# Designing a minibinder for a PARP-type domain-containing protein

The target was a PARP-type domain-containing protein from Mycobacteriaceae.

Target sequence: MTSESRDPSALRAADGRSLARSGDRAPDSVGGRTARNPVPRLRFPSCERCQEPITTRKAYARTSIAAARDRARRRRRGQEQGPLIEWHFMHAACDPDVADPAAYFIGAGAARTARGLLVEVLKLTGRDWAEDTDWRRMVAAILAESRPQPGDD

Starting binder: PSAEYYRELQREMVEAAYDEIFRRPPDAGPEPDPDLDYPWSPEYRRRVAEVLRELGEEVEALAEAADA

The two are predicted to dock like this:
């Protein structure tokens, strides 16, 4: 059984149409908050390769599905599991693994709002390998990095 | 960021979770698409509530740290 093609979740996440255009649309904004009212905005921490801010759509948080599943297998066998598999914040241009089919990506643009982050975490935690990654630390890092709006930090 | 910032973020997350639970029209039928979770299922609603709890605990911890 070839494990390289075992990333149907990433493919399905790309096809997650119900979150984009369901028949029932969530409000685009909270009423009474369109002018000068601060709307929390989320940011990823700086790219781990170049140390520059992640401020564009061409960046992400990435983890290894293959490594997470190896850890899960050790856990099921009662073996030493090691630390959780890490998530990495990186520009696509800085990442030698940008084309890795065994990777899972959360785009920086997808998690710029509370709703976007909620949706991405819903997608992620539906994967059977997610609990073998440090996704809670990744989310905490995003939440700690957030900046007030408006005036764009 | 301030504690008030994190409290506002928490309010936004609660609203988003509420919208996610109730946005799904019931006309989709029972055929699951393996690529999607459907909001009409009790399992999807449970997952949304659990994710909200996880994120809310982290935001609350950040708000408390900002107050200290």
């Amino acid at each position: 059984m070839t494990s390289e093609s075992r990333d149907p979740s990433a493919l399905r996440a790309a096809d997650g149409r119900s979150l984009a255009r369901s028949g029932d649309r969530a409000p685009d904004s909270v009423g009474g908050r369109t002018a000068r009212n601060p709307v929390p905005r989320l940011r990823f921490p700086s790219c781990e390769r170049c140390q520059e801010p992640i401020t564009t759509r061409k960046a992400y948080a990435r983890t290894s599905i293959a490594a997470a599943r190896d850890r899960a297998r050790r856990r099921r066998r009662g073996q030493e599991q090691g630390p959780l598999i890490e998530w990495h914040f990186m520009h696509a241009a800085c990442d030698p693994d940008v084309a890795d089919p065994a990777a899972y990506f959360i785009g920086a643009g997808a998690a710029r709002t509370a709703r976007g982050l909620l949706v991405e975490v819903l997608k992620l935690t539906g994967r059977d390998w997610a609990e073998d990654t440090d996704w809670r630390r990744m989310v905490a890092a995003i939440l700690a990095e957030s900046r007030p709006q408006p005036g764009d930090d | 960021p301030s504690a008030e910032y994190y409290r506002e973020l928490q309010r936004e997350m609660v609203e988003a979770a509420y919208d996610e639970i109730f946005r799904r029209p019931p006309d989709a039928g029972p055929e699951p698409d393996p690529d999607l979770d459907y909001p009409w299922s009790p399992e999807y609603r449970r997952r949304v509530a659990e994710v909200l709890r996880e994120l809310g605990e982290e935001v609350e911890a950040l708000a408390e740290a900002a107050d200290a």

All structures and changes in binding were predictions, not measurements.

## The first helix and the target's loops

The first variant combined the binder replacements Leu9Tyr, Glu12Ala and Glu20Asp. Leu9 had nestled against the target's Pro40, Leu42 and Ala114, while Glu12 and Glu20 formed salt bridges with target Arg33 and Arg115, respectively. Predicted binding deteriorated sharply, so the starting design remained the reference, the best design so far. No reliable pose emerged; crowding by tyrosine or disrupted charge pairing may have contributed.

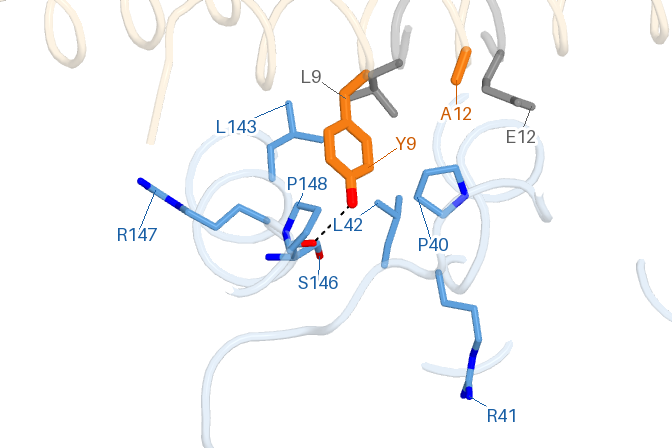
Leu9Tyr and Glu12Ala, with old side chains gray, new ones orange, and target residues, including Pro40, Leu42 and Leu143, blue. In every panel, a dashed line is a polar contact in that particular model; the text goes by what most predictions agree on, which may be fewer bonds.

Next came Tyr5Val, Leu9Trp, Asp35Ala and Tyr44Ala. Tyr5 had lain against target Pro40, Ser146 and Pro148, sharing Pro40 with Leu9. Asp35 had no lasting contact, and Tyr44 grazed target Leu122. This variant was probably a much weaker binder than the reference and could not be placed reliably. Losing one ring and forcing in another nearby plausibly spoiled the fit.

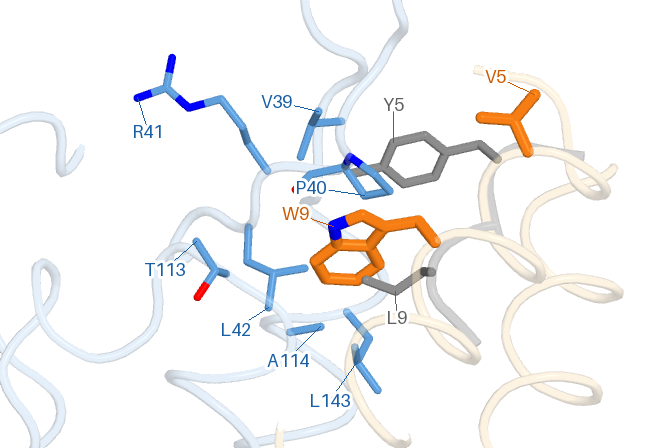
Leu9Trp and Tyr5Val, overlaid on the reference pose near target Pro40, Leu42 and Ala114.

## Glutamates along both helices

Glu54Leu replaced a second-helix residue that touched target Trp135 and formed a salt bridge with target Arg136. Predicted affinity increased, making this the reference. Leu54 kept the tryptophan contact without the bridge, suggesting that a nonpolar neighbor suited the ring. The binder also shifted and lost some first-helix contacts, so the cause may not have been purely local.

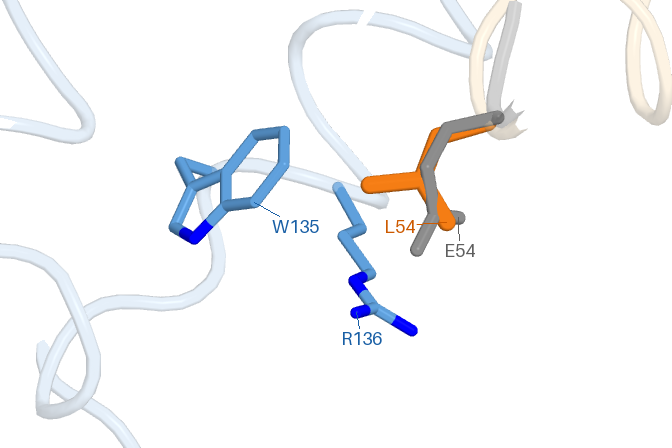
Glu54Leu beside target Trp135 and Arg136, with the old binder overlaid on the new pose.

Glu8Arg reversed the charge of a first-helix residue resting on target Pro40. The takeaway was poorer predicted binding, and the replacement was dropped. Arg8 only brushed target Asn37, Pro38 and Pro40. The pose moved, separating binder Tyr5 from target Ser146, which may explain the loss.

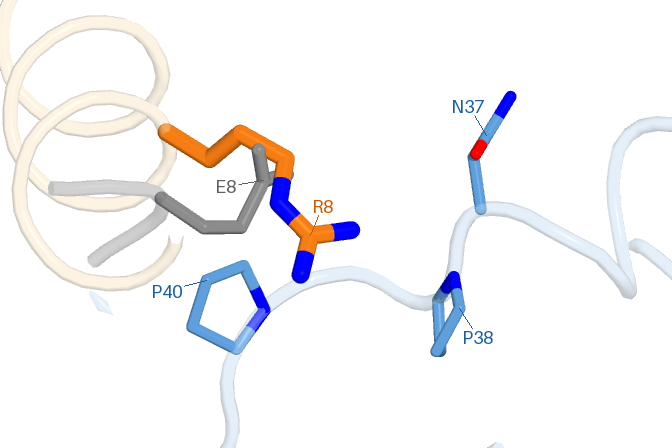
Glu8Arg beside target Asn37, Pro38 and Pro40.

Glu58Leu altered a second-helix residue lying against target Ala140 and Leu143. Carrying it, the binder was expected to bind about as well as the reference, which was retained. Leu58 touched target Val139 and Leu143 in a shifted pose, apparently exchanging one nonpolar contact for a comparable one.

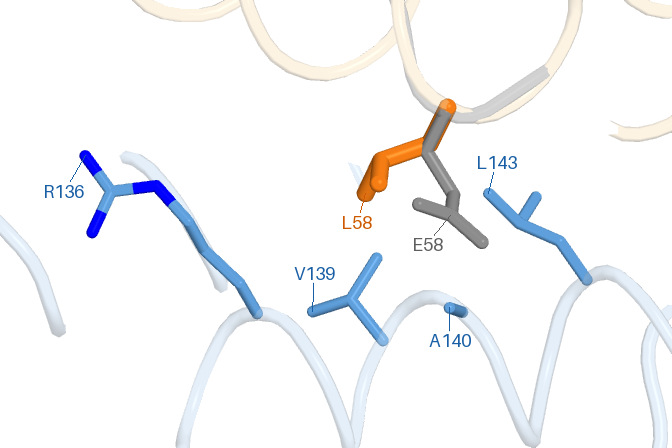
Glu58Leu near target Val139, Ala140 and Leu143, with the old binder overlaid on the new pose.

Another variant combined Glu12Asp, Met13Arg, Tyr18Glu and Val59Ser. Glu12 had paired with target Arg33, Met13 and Tyr18 made only glancing contacts, and Val59 leaned on target Leu143. Computed affinity fell steeply, with no dependable pose. Polar side chains at 13 and 59 may have suited their nonpolar surroundings poorly, though neither was tested alone.

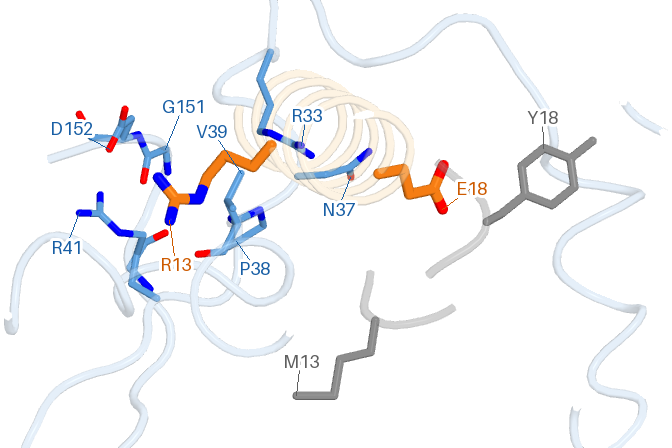
Tyr18Glu and Met13Arg, overlaid on the reference pose with target residues including Arg33, Val39 and Arg41.

## The binder's amino end and connecting loop

Tyr5Phe and Glu8Arg were tried with the loop replacements Gly29Glu and Asp35Tyr. Tyr5 had hydrogen-bonded to the target's Ser146 and Arg147 backbone, Glu8 touched target Pro40, and neither loop residue had a steady partner. Predicted binding improved, and all four entered the reference.

Phe5 still lay against target Pro40, Ser146 and Pro148, suggesting that the ring mattered more than the hydroxyl. In the shifted pose, binder Arg8 hydrogen-bonded to the backbone of target Pro38, and binder Ser2 to target Arg147. The new loop residues made no steady contacts. Glu8Arg had been unfavorable alone, so its companions either changed its effect or outweighed it.

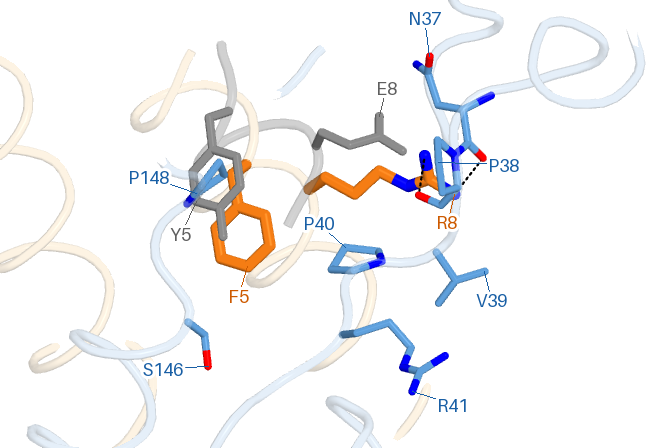
Tyr5Phe and Glu8Arg near target Pro38, Pro40, Ser146 and Pro148.

Ser2Glu replaced the serine that hydrogen-bonded to target Arg147. The result was probably a weaker binder than the reference. Glu2 formed a salt bridge with that arginine as the pose shifted, so the contacts offered no clear explanation.

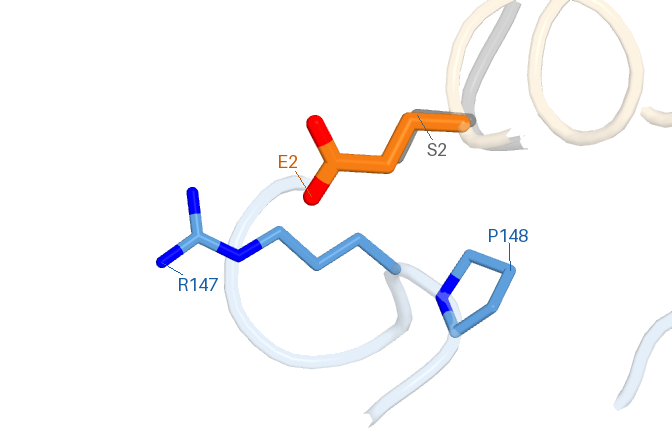
Ser2Glu beside target Arg147 and Pro148, with the old binder overlaid on the new pose.

Tyr35Phe removed a hydroxyl from a loop residue with no persistent target contact. Modelled affinity decreased. Phe35 found no partner either, but the binder moved and its Ser2 lost the hydrogen bond to target Arg147, hinting at an indirect effect.

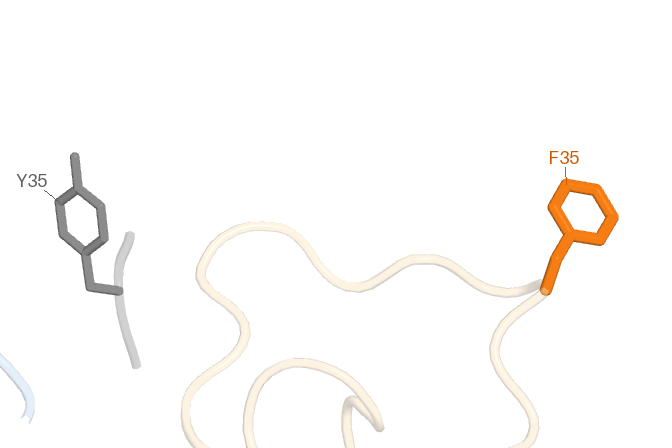
Tyr35Phe, with the old binder overlaid on the new pose and no target residue close enough to draw.

## Facing the target's helices

Arg11Gln, Leu54Lys and Glu58Phe came together. Arg11 had no regular partner, Leu54 touched target Trp135, and Glu58 met target Ala140 and Leu143. Predicted binding deteriorated greatly, leaving no trustworthy pose. Lysine may have undone the benefit of a nonpolar residue at 54, or phenylalanine may have been too bulky where leucine was tolerated.

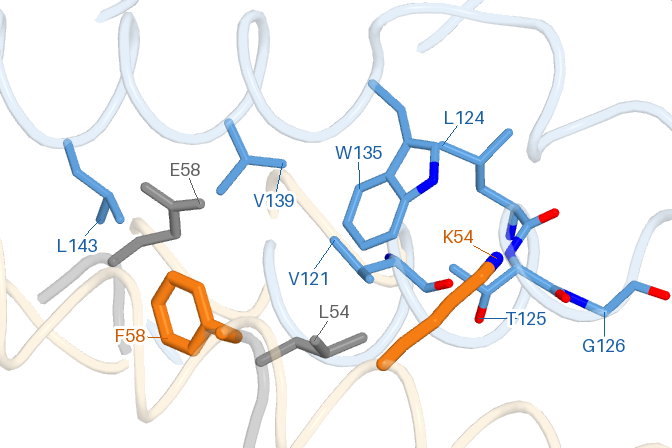
Glu58Phe and Leu54Lys, overlaid on the reference pose near target Trp135, Val139 and Leu143.

The next variant carried Ser2Pro, Glu12Asp, Tyr44Gln and Val51Thr. Ser2 had engaged target Arg147, Glu12 touched target Pro40, and Tyr44 skimmed target Leu122. Val51 sat among the target's Leu118, Val121 and Leu122. This binder was predicted to be far weaker than the reference, and its placement was uncertain. Threonine resembles valine in shape, but its hydroxyl in that hydrophobic patch was one possible cause.

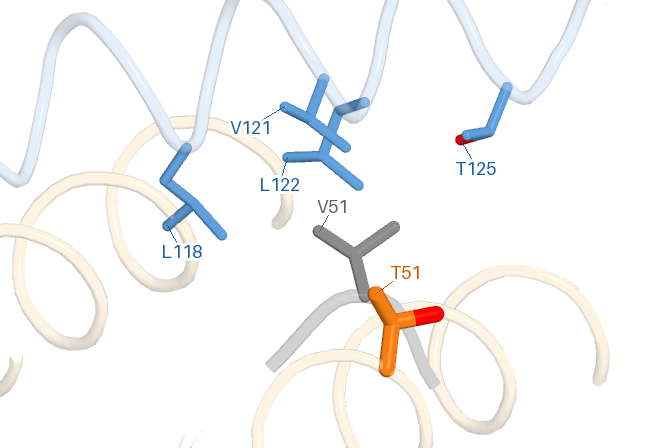
Val51Thr, overlaid on the reference pose near target Leu118, Val121 and Leu122.

Ser2Val, Glu20Leu and Pro30Val replaced the hydrogen-bond partner of target Arg147, the salt-bridge partner of target Arg115, and a loop residue without steady contacts. Predicted affinity rose, and this became the reference. Val2 rested against target Arg147, Leu20 reached target Leu118 and Val119, and Val30 stayed free. Binder Tyr44 and Arg47 also settled onto target Leu122, although Leu54 drew away from target Trp135. Broader hydrophobic contact plausibly outweighed the lost polar bonds, but no single replacement could be credited.

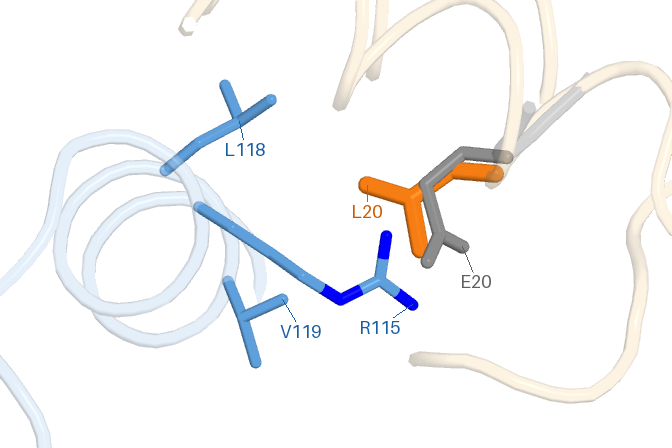
Glu20Leu near target Arg115, Leu118 and Val119, with the old binder overlaid on the new pose.

Glu12Leu, Ala17Leu, Phe22Tyr and Arg47Asp followed. Glu12 had touched target Pro40, Ala17 grazed target Leu118, Phe22 lacked a steady contact, and Arg47 hydrogen-bonded to the backbone of target Leu122. The takeaway was much poorer predicted binding, without a reliable pose. Aspartate could not donate arginine's hydrogen bond, and leucine at 17 may have caused crowding.

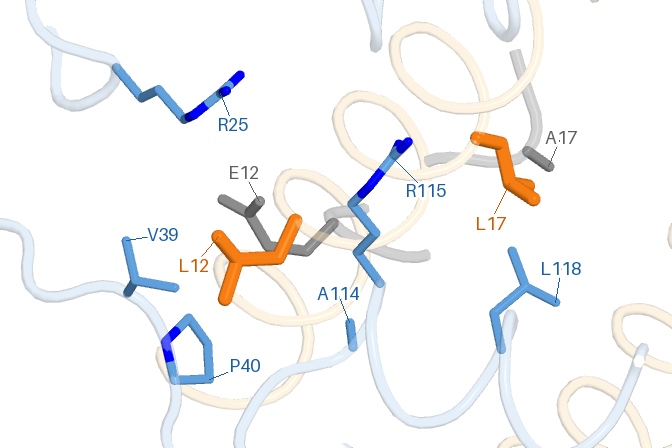
Glu12Leu and Ala17Leu, overlaid on the reference pose near target Pro40, Ala114 and Leu118.

Met13Glu was combined with Ala17Val, Tyr18Phe and Asp33Ser. Met13 had rested on target Ala114, Ala17 and Asp33 brushed target Leu118 and Lys123, respectively, and Tyr18 had no stable partner. The variant probably bound far more weakly than the reference, and no convincing pose emerged. Burying a charge at 13 or adding bulk at 17 could have been responsible.

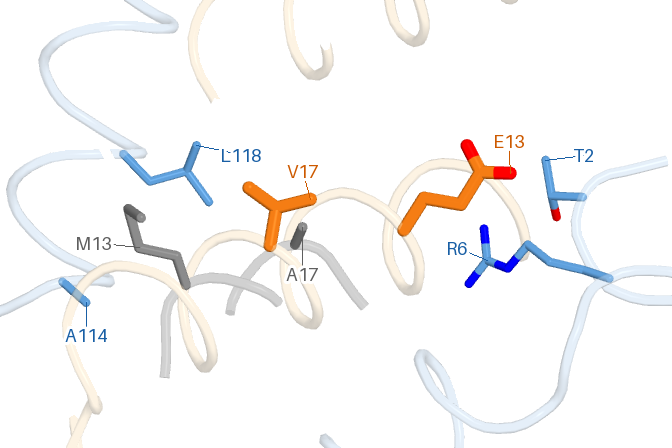
Met13Glu and Ala17Val, overlaid on the reference pose near target Ala114 and Leu118.

## Around the target's Pro40

Leu9Val and Gln10Lys were joined by Leu36Thr and Trp40Gly in the binder's loop. Leu9 had contacted target Pro40, Leu42 and Ala114, and Leu36 target Leu122 and Lys123; the other two had no lasting contacts. Computed affinity increased, and all four were kept.

Val9 retained only target Pro40, and the other new residues made no steady contacts. However, the pose shifted, bringing binder Tyr6 against target Leu143 and binder Leu55 against target Val121. A smaller residue at 9 may have let the helices seat better, though this was not tested separately.

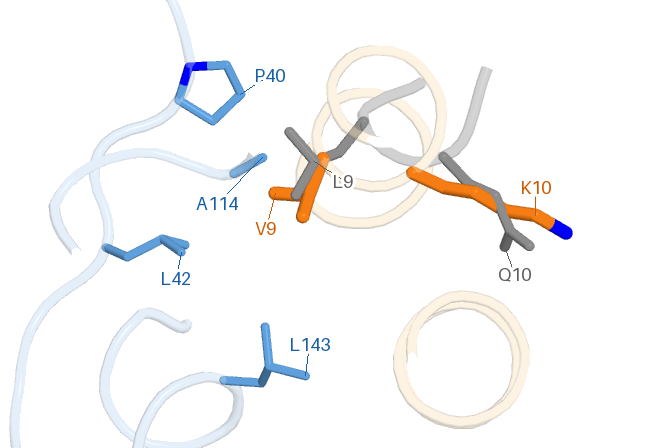
Leu9Val and Gln10Lys near target Pro40, Leu42, Ala114 and Leu143, with the old binder overlaid on the new pose.

Another variant combined Val2Thr, Phe5Lys, Tyr35Phe and Glu58Pro. Val2 had touched target Arg147, Phe5 target Pro40, Ser146 and Pro148, and Glu58 target Ala140 and Leu143, while Tyr35 had no steady partner. Predicted binding deteriorated severely, and the pose was unresolved. Losing the ring at 5 and putting proline inside the second helix were both plausible causes.

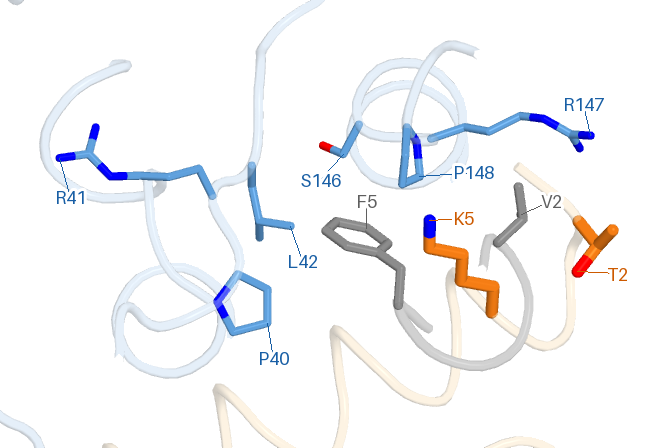
Phe5Lys and Val2Thr, overlaid on the reference pose near target Pro40, Ser146, Arg147 and Pro148.

## The whole interface

The best design was the variant that added Leu9Val, Gln10Lys, Leu36Thr and Trp40Gly. It inherited Glu54Leu, Tyr5Phe, Glu8Arg, Gly29Glu, Asp35Tyr, Ser2Val, Glu20Leu and Pro30Val, and was predicted to bind far better than the start, with a confidently modelled interface.

Final binder: PVAEFYRRVKREMVEAAYDLIFRRPPDAEVEPDPYTDYPGSPEYRRRVAEVLRLLGEEVEALAEAADA

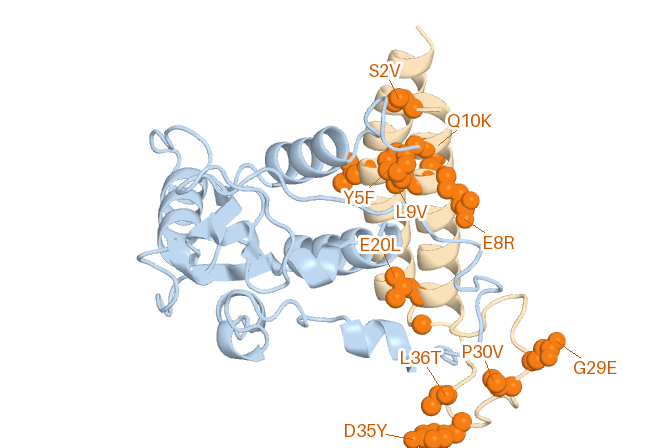
The final complex, with the target pale blue, the binder pale orange, and side chains that differ from the start as orange spheres.

Against the target's Pro40 and its stretch from Leu143 to Pro148, the predictions favored a binder with aromatic rings at 5 and 6 and a modest nonpolar residue at 9. Along the target's helices, they favored hydrophobic coverage: binder positions 13, 20, 44, 48, 51 and 55 over the face from Ala114 to Leu122, leucine at 54 against Trp135, and 59 and 62 against Leu143. Polar contacts completed the interface, with binder Glu12 and Glu15 pairing with target Arg33, binder Asp19 with target Arg115, and binder Arg47 with the backbone of target Leu122.

The predictions disfavored variants with large rings at 9, no ring at 5, Glu12 replaced, charge at 13, extra bulk at 17, polar residues at 51 or 59, or proline within a helix. Those warnings all came from combined replacements, and only Glu54Leu improved predicted binding when tried alone.